# Fitting an antibody to glutaredoxin, substitution by substitution

A tyrosine sits between the two active-site cysteines of glutaredoxin, a small redox enzyme. Here an antibody Fv is modelled around that ring, on a eukaryotic glutaredoxin. All structures and effects come from comparing computed models of the interface, and none is measured.

Target: MALAKAKEIVASNPIVVFNKSYCPYCVAVKELLRKLGATYKVIELNTESDGSEIQASLKEWTGQHIVPNVFIGGKHIGGCDDN

Starting Fv: VH: QVQLPESGPRLVKPSETLSLTCSVSGESISKSGQIWTWIRQHPGKGLEWIGNINILGLTFYSPSLKTRLTISIDTSKNQFYLRLNSATAADTAVYYCARDRETETDDGISGFIIDVWGQGTTVTVSS VL: DIVMTQSPLSLPVTPGEPASISCRSSQSLLNDDGYSSLDWYLQKPGQSPQLLIYLASYRASGVPDRFSGSGSGTYFTLKISRVEAEDVGVYYCMQTRKLPFTFGQGTKVEIK

Backbone model:
């Protein structure tokens, strides 16, 4: 259920950022995307009722548990040298 | 009892590269959820956050240092590194490595903290 | 960058008396969840900094309850209800709301 939800969100939006509201690294990514004029969808895992399940599903799907977890054009962006 | 000893040359000439190693002991640097951080303390001044790196190699750098700064990680050696090119006297400081991690209060409130610091190593940039 | 300003910069104290240190930020440190990303550290003489308080008011593990933090948004206070000799050192506030993380200038607490 949570994995299917995560995949649907990623498929439906050109850029998706899974974040947490208290995370300064997530703030930095959102500011970069805004400066580039990008349209993006934000999912705040710490305020979603199923946020922990979504986060666990993202780890299973992509290998990345930590936030920010970014998808562009349906593809997972993360790890080193993704600038 | 995680420990974060810093090592590297204590004297660096101007225009040379400042290079430091943080050796993580007491836990694996590959442990999920940790962010490995460099902070420095200038003589007679306060603390300055330099930047950090996570296990996936994602880095965040202080804007004032970004053009000269590289932070890297080697999980096979349980180490992460600081390189600061084109050193000047303004780079003279005590350099700390530190562990940044997510924490949660008993009532479920979350945040990020720097909960483990190395003992610091003094680097002097002088001709 | 968020500028953090501490007051006072030097605080001579008498053991057994209270002490108070303030920290002001140039921008709000409130997260969307209503908590402030403001931490307090103590650097005892010859030691590395150690965490005292996080999220403005939560004591780190092992920190005595004579230390308390308060404040929200742009103004924060660290209080020591009764200063002990082991409390000497330099106290720093630090924000983690936005990168780069920034520290106050430090408040040197010493026995007079």

Antibody residues are marked HC (heavy chain) or LC (light chain) and numbered sequentially along each chain, without an antibody numbering scheme. Unmarked residues belong to the target, including that tyrosine, Y25. Each round is compared with the parent sequence, the best design up to that point.

## Round 1: HC F112→A

HC F112, in CDR-H3, rests against Y22, C23 and Y25. Alanine here is predicted to impair binding, so the parent sequence stays. The model cannot place the variant reliably, which suggests that the large ring helps anchor the antibody.

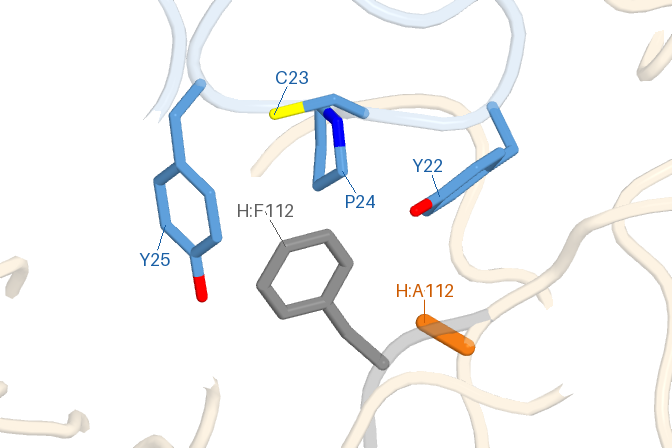
HC F112→A beside Y22, C23, P24 and Y25, with the old side chain gray, the new one orange and target residues blue. In every panel, a dashed line is a polar contact in that particular model; the text follows the consensus of the predictions, so the two can differ.

## Round 2: HC G33→D and HC L56→S

HC G33 in CDR-H1 only grazes I66, while HC L56 in CDR-H2 lies against Q64 and I66. The pair is predicted to boost binding and enters the parent sequence.

HC D33 hydrogen-bonds to H65 and packs against I66, whereas HC S56 just brushes Q64. The aspartate's new grip may outweigh the lost leucine packing, though this round cannot separate the two.

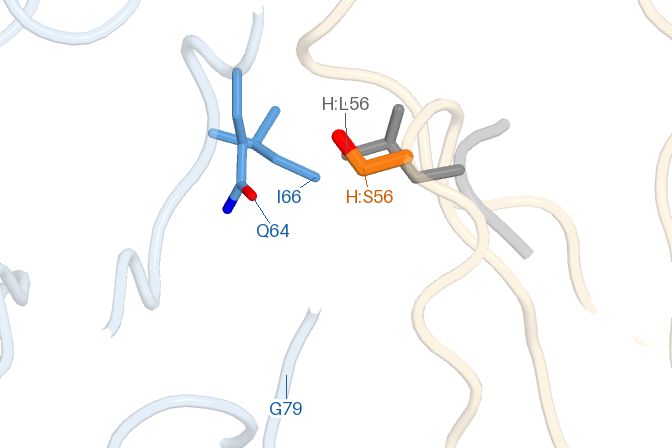
HC L56→S with Q64, I66 and G79.

## Round 3: HC D33→S

Serine replaces the aspartate that holds H65 and I66. This variant is predicted to bind more weakly and is dropped. The hydrogen bond disappears and only a faint touch on I66 remains, so serine is probably too short to do the aspartate's job.

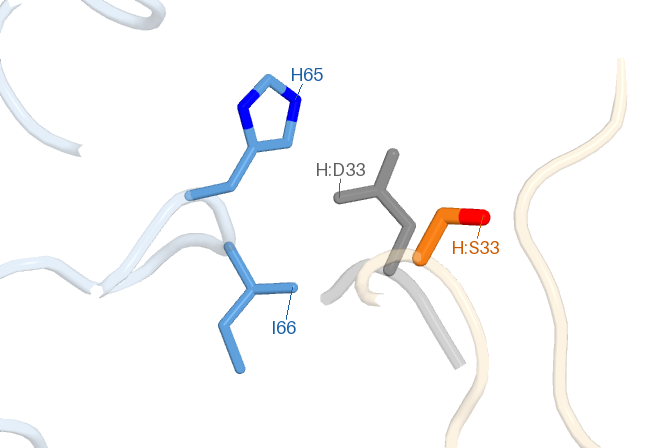
HC D33→S with H65 and I66.

## Round 4: HC N52→R

HC N52, in CDR-H2, both hydrogen-bonds to Y25 and lies against it. Arginine is predicted to diminish binding sharply, and asparagine stays. No dependable arrangement of the complex emerges. A long, charged side chain likely cannot fit where the compact amide meets the tyrosine.

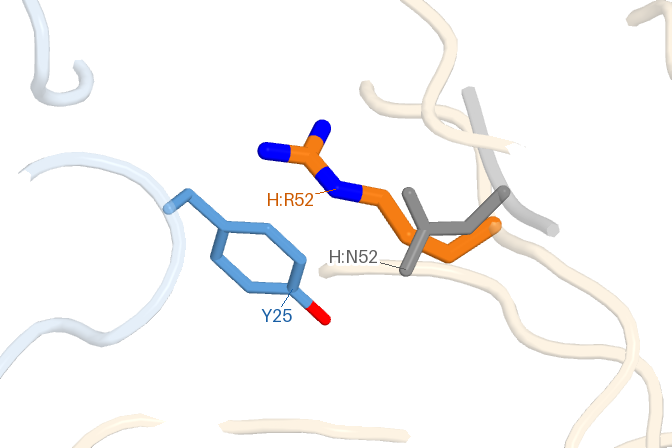
HC N52→R next to Y25.

## Round 5: HC G111→Y and LC K98→R

HC G111 in CDR-H3 skims Y22, and LC K98 in CDR-L3 forms a salt bridge with E31. Together the substitutions are predicted to impair binding, and neither is kept.

The tyrosine finds no steady partner, and the arginine only brushes P24, V27 and E31. HC S110 gains a hydrogen bond to K20, but those from HC D33 to H65 and HC E102 to Y22 vanish. Either substitution might be unsettling the interface.

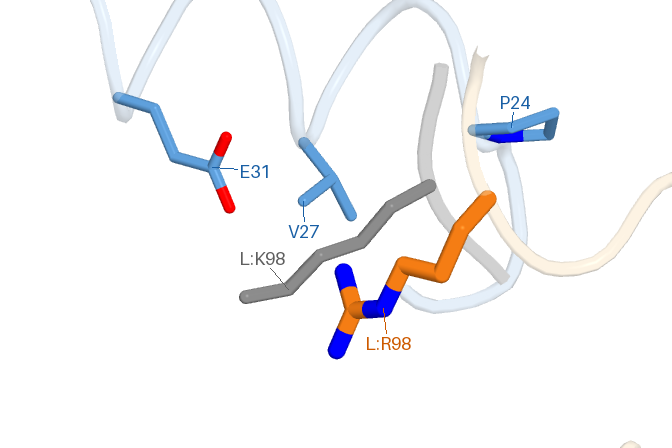
LC K98→R with P24, V27 and E31.

## Round 6: HC D33→L and LC D33→F

HC D33 engages H65 and I66, while LC D33 in CDR-L1 lightly touches S21 and Y22. The double variant is predicted to bind more weakly, leaving the parent sequence in place.

The antibody docks differently, with HC L33 against P24, V27 and K30, and LC F33 on a patch including P14, I15 and Y40. Trading two charges for hydrophobic groups may remove what steers it into its earlier position.

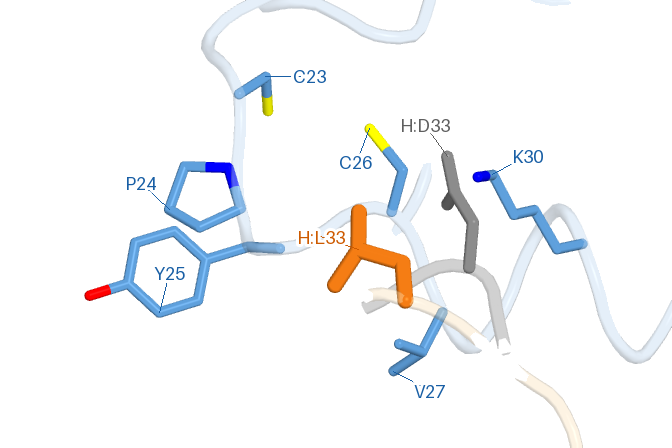
HC D33→L with P24, V27 and K30, the old binder laid onto the new pose.

## Round 7: HC L58→M

HC L58, in CDR-H2, makes glancing contact with P68, G79, C80 and D81. Methionine is predicted to improve binding and is carried forward. It touches P68 and I77 only lightly, so the contacts do not explain the gain. Perhaps an unbranched, flexible chain settles here more easily.

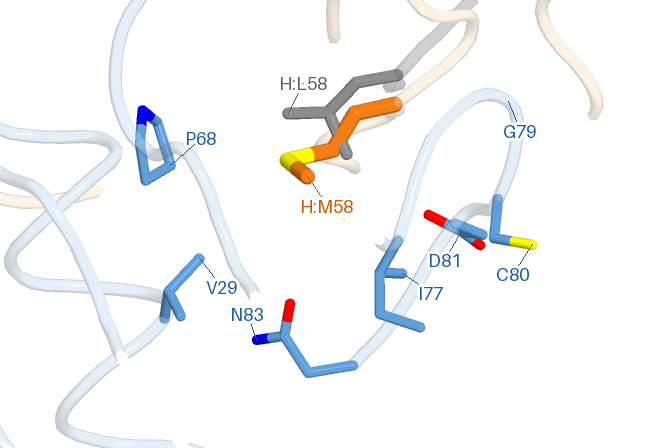
HC L58→M with P68, I77, G79 and D81.

## Round 8: HC D33→G, HC M58→L and LC T96→V

HC D33 holds H65 and I66, HC M58 skims P68 and I77, and LC T96 in CDR-L3 grazes P24. The trio is predicted to diminish binding greatly and is discarded.

Glycine loses the H65 bond, leucine leans on G79, and valine still only grazes P24. HC S56 also loses a backbone hydrogen bond to G79, and HC F60 leaves A28 and V29. Rounds 3 and 7 make the two HC reversions the likely causes.

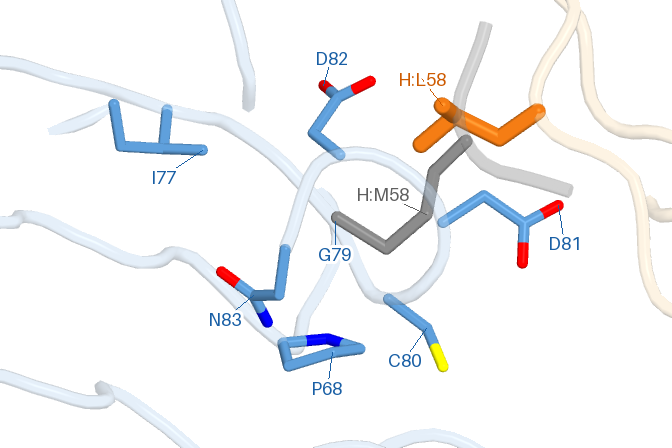
HC M58→L with P68, I77 and G79.

## Round 9: HC T59→G and HC G111→L

HC T59 in CDR-H2 has only marginal contact with D81, as does HC G111 with Y22. Changing both is predicted to impair binding severely, so the parent sequence stands. The model finds no trustworthy placement. Removing one glycine and adding another could disturb loop shapes, but which matters is unresolved.

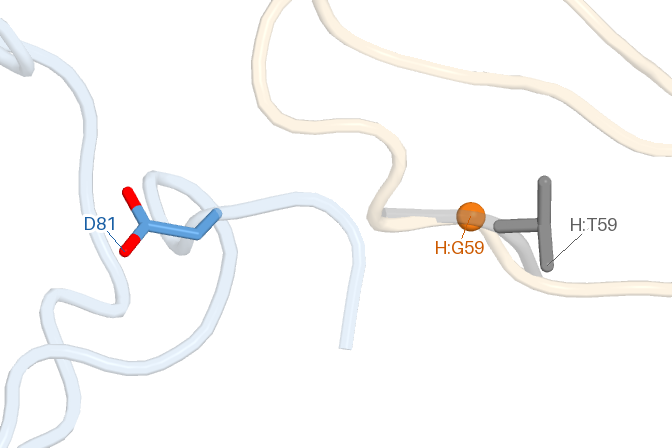
HC T59→G near D81.

## Round 10: HC E102→D, LC K98→Y and LC F101→L

HC E102 in CDR-H3 forms a salt bridge with K20 and a hydrogen bond to Y22. In CDR-L3, LC K98 pairs with E31 and LC F101 covers P24 and Y25. The resulting Fv is predicted to bind more tightly and becomes the parent sequence.

The shorter acid keeps both bonds. LC Y98 trades the salt bridge for packing against V27, and LC L101 retains P24. Elsewhere, K59 gains a salt bridge with HC D33 and a hydrogen bond to the HC S30 backbone. The antibody may be seated better overall, though no single substitution can take the credit.

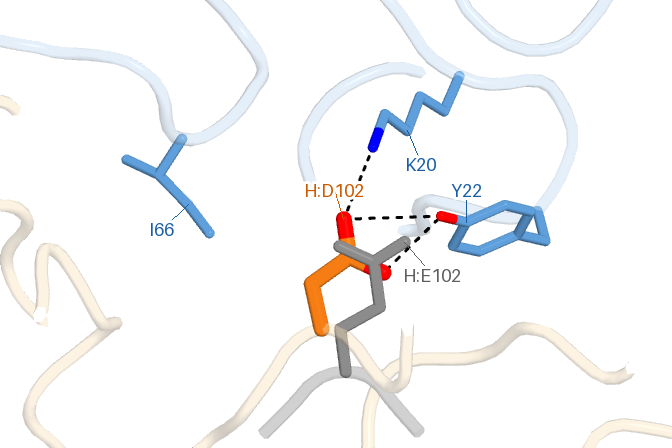
HC E102→D with K20, Y22 and I66.

## Round 11: LC D33→S and LC L101→N

LC D33 now hydrogen-bonds to S21, and LC L101 sits against P24. These substitutions are predicted to diminish binding and are set aside. Serine preserves the S21 bond, but asparagine loses P24 and merely brushes Y25. A polar amide facing a nonpolar proline is the more plausible cost.

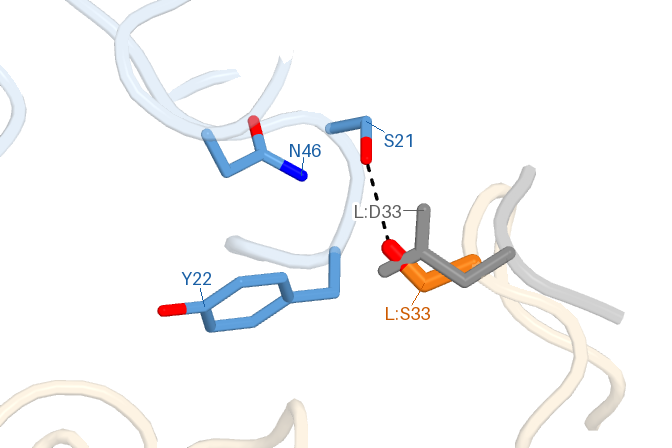
LC D33→S with S21, Y22 and N46.

## Round 12: HC I55→S, HC G111→A and LC T96→S

HC I55 in CDR-H2 packs against Q64, while HC G111 and LC T96 skim Y22 and P24, respectively. Predicted binding is essentially unchanged, and the parent sequence is retained.

HC S55 has no steady contact, and the other two positions stay peripheral. Both bonds to K59 go, while HC N54 and HC S56 gain packing against I66 and Q64. These shifts may offset each other.

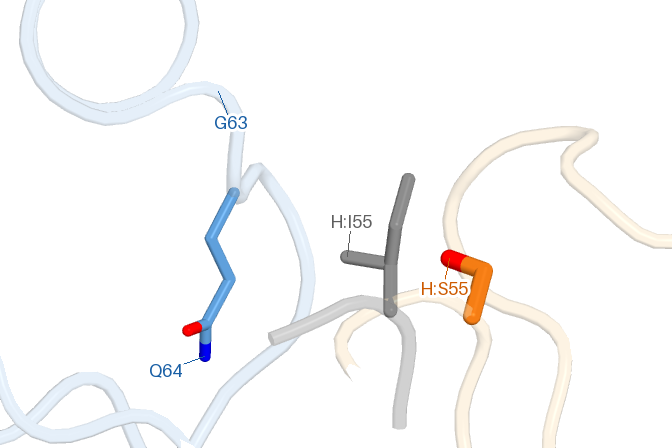
HC I55→S with G63 and Q64.

## Round 13: HC D33→Q, HC F112→L and LC Y98→W

HC D33 pairs with K59 and bonds to the H65 and I66 backbone. HC F112 spans Y22 through Y25 plus I66 and V67, and LC Y98 lies on V27. The combination is predicted to bind more weakly and is not adopted.

Glutamine keeps the backbone bonds but cannot form the salt bridge. Leucine reaches only Y22, C23 and Y25, while tryptophan stays on V27. The lost charge and the reduced packing could both contribute.

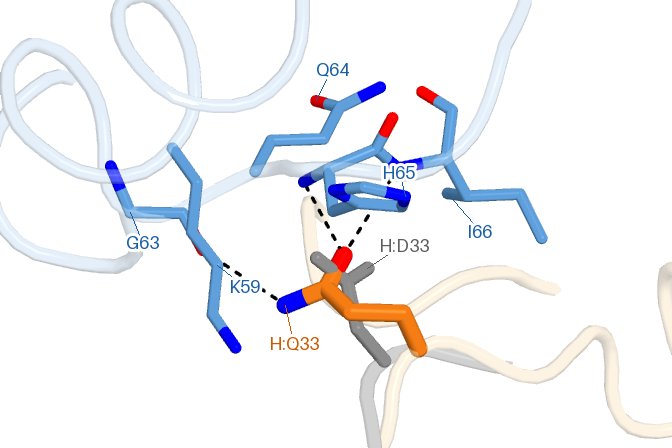
HC D33→Q with K59, G63, Q64, H65 and I66.

## Round 14: HC S56→D, HC F112→V and LC Y98→V

HC S56 hydrogen-bonds to Q64 and, backbone to backbone, to G79. HC F112 fills the space from Y22 to V67, and LC Y98 covers V27. This set is predicted to impair binding heavily, so the parent sequence stays.

HC D56 touches Q64 but makes neither bond, HC V112 keeps only Y22, and LC V98 scarcely reaches P24 and V27. The K59 bonds go too. The loss probably reflects several weakened contacts at once.

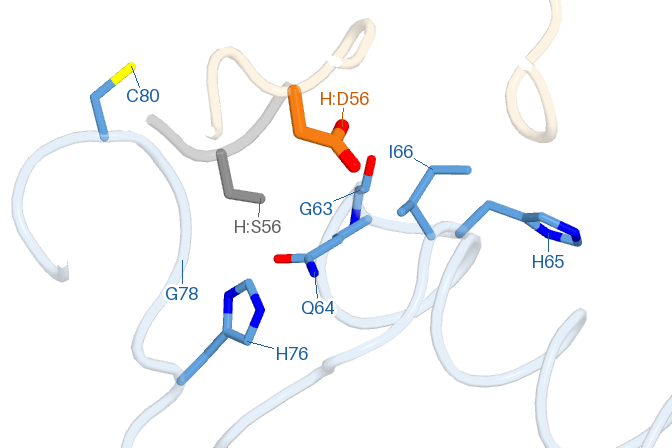
HC S56→D with Q64, H65, I66 and G78.

## Round 15: LC T96→S

LC T96 has just a faint contact with P24. Serine is predicted to leave binding about the same, and threonine is retained. The new side chain only skims Y22 and P24, suggesting that the missing methyl group does little here.

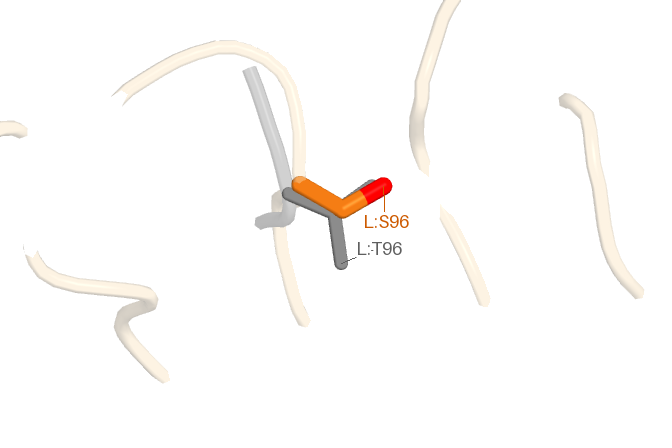
LC T96→S, with no target residue close enough to be drawn.

## The resulting antibody

The best design comes from round 10. It carries HC G33→D, HC L56→S, HC L58→M, HC E102→D, LC K98→Y and LC F101→L. It is predicted to bind far more tightly than the starting Fv, with a confidently modelled interface.

Final Fv: VH: QVQLPESGPRLVKPSETLSLTCSVSGESISKSDQIWTWIRQHPGKGLEWIGNINISGMTFYSPSLKTRLTISIDTSKNQFYLRLNSATAADTAVYYCARDRDTETDDGISGFIIDVWGQGTTVTVSS VL: DIVMTQSPLSLPVTPGEPASISCRSSQSLLNDDGYSSLDWYLQKPGQSPQLLIYLASYRASGVPDRFSGSGSGTYFTLKISRVEAEDVGVYYCMQTRYLPLTFGQGTKVEIK

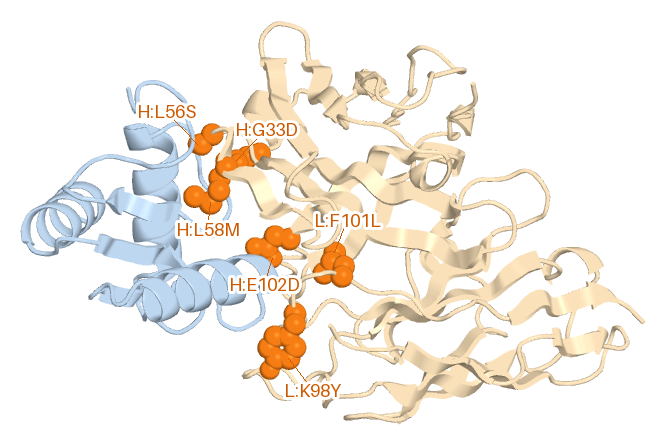
The whole final complex, with the target pale blue, the antibody pale orange and side chains that differ from the start as orange spheres.

## What this glutaredoxin wants

The predictions favor enclosing Y25 with both nonpolar and polar groups. HC F112 supplies a large ring against Y22 through Y25, supported at Y25 by HC I35, HC F60 and LC L99. Compact polar side chains at HC N52 and HC D100 hydrogen-bond to the tyrosine.

Around that core, the models favor acids facing the lysines, with HC D33 at K59 and the H65–I66 backbone, and HC D102 at K20 and Y22. They also favor flexible methionine at HC 58, which ends up against V70 and I77. Serine at HC 56, an aromatic ring at LC 98 and a hydrophobic side chain at LC 101 fit well, although each was changed only in combination.

The clearest things to avoid are alanine at HC 112, arginine at HC 52 and serine at HC 33. Every other variant that shrinks HC F112 or replaces HC D33 is also predicted to bind more weakly, as are those with a bulky residue at HC 111, though accompanying substitutions may share the blame.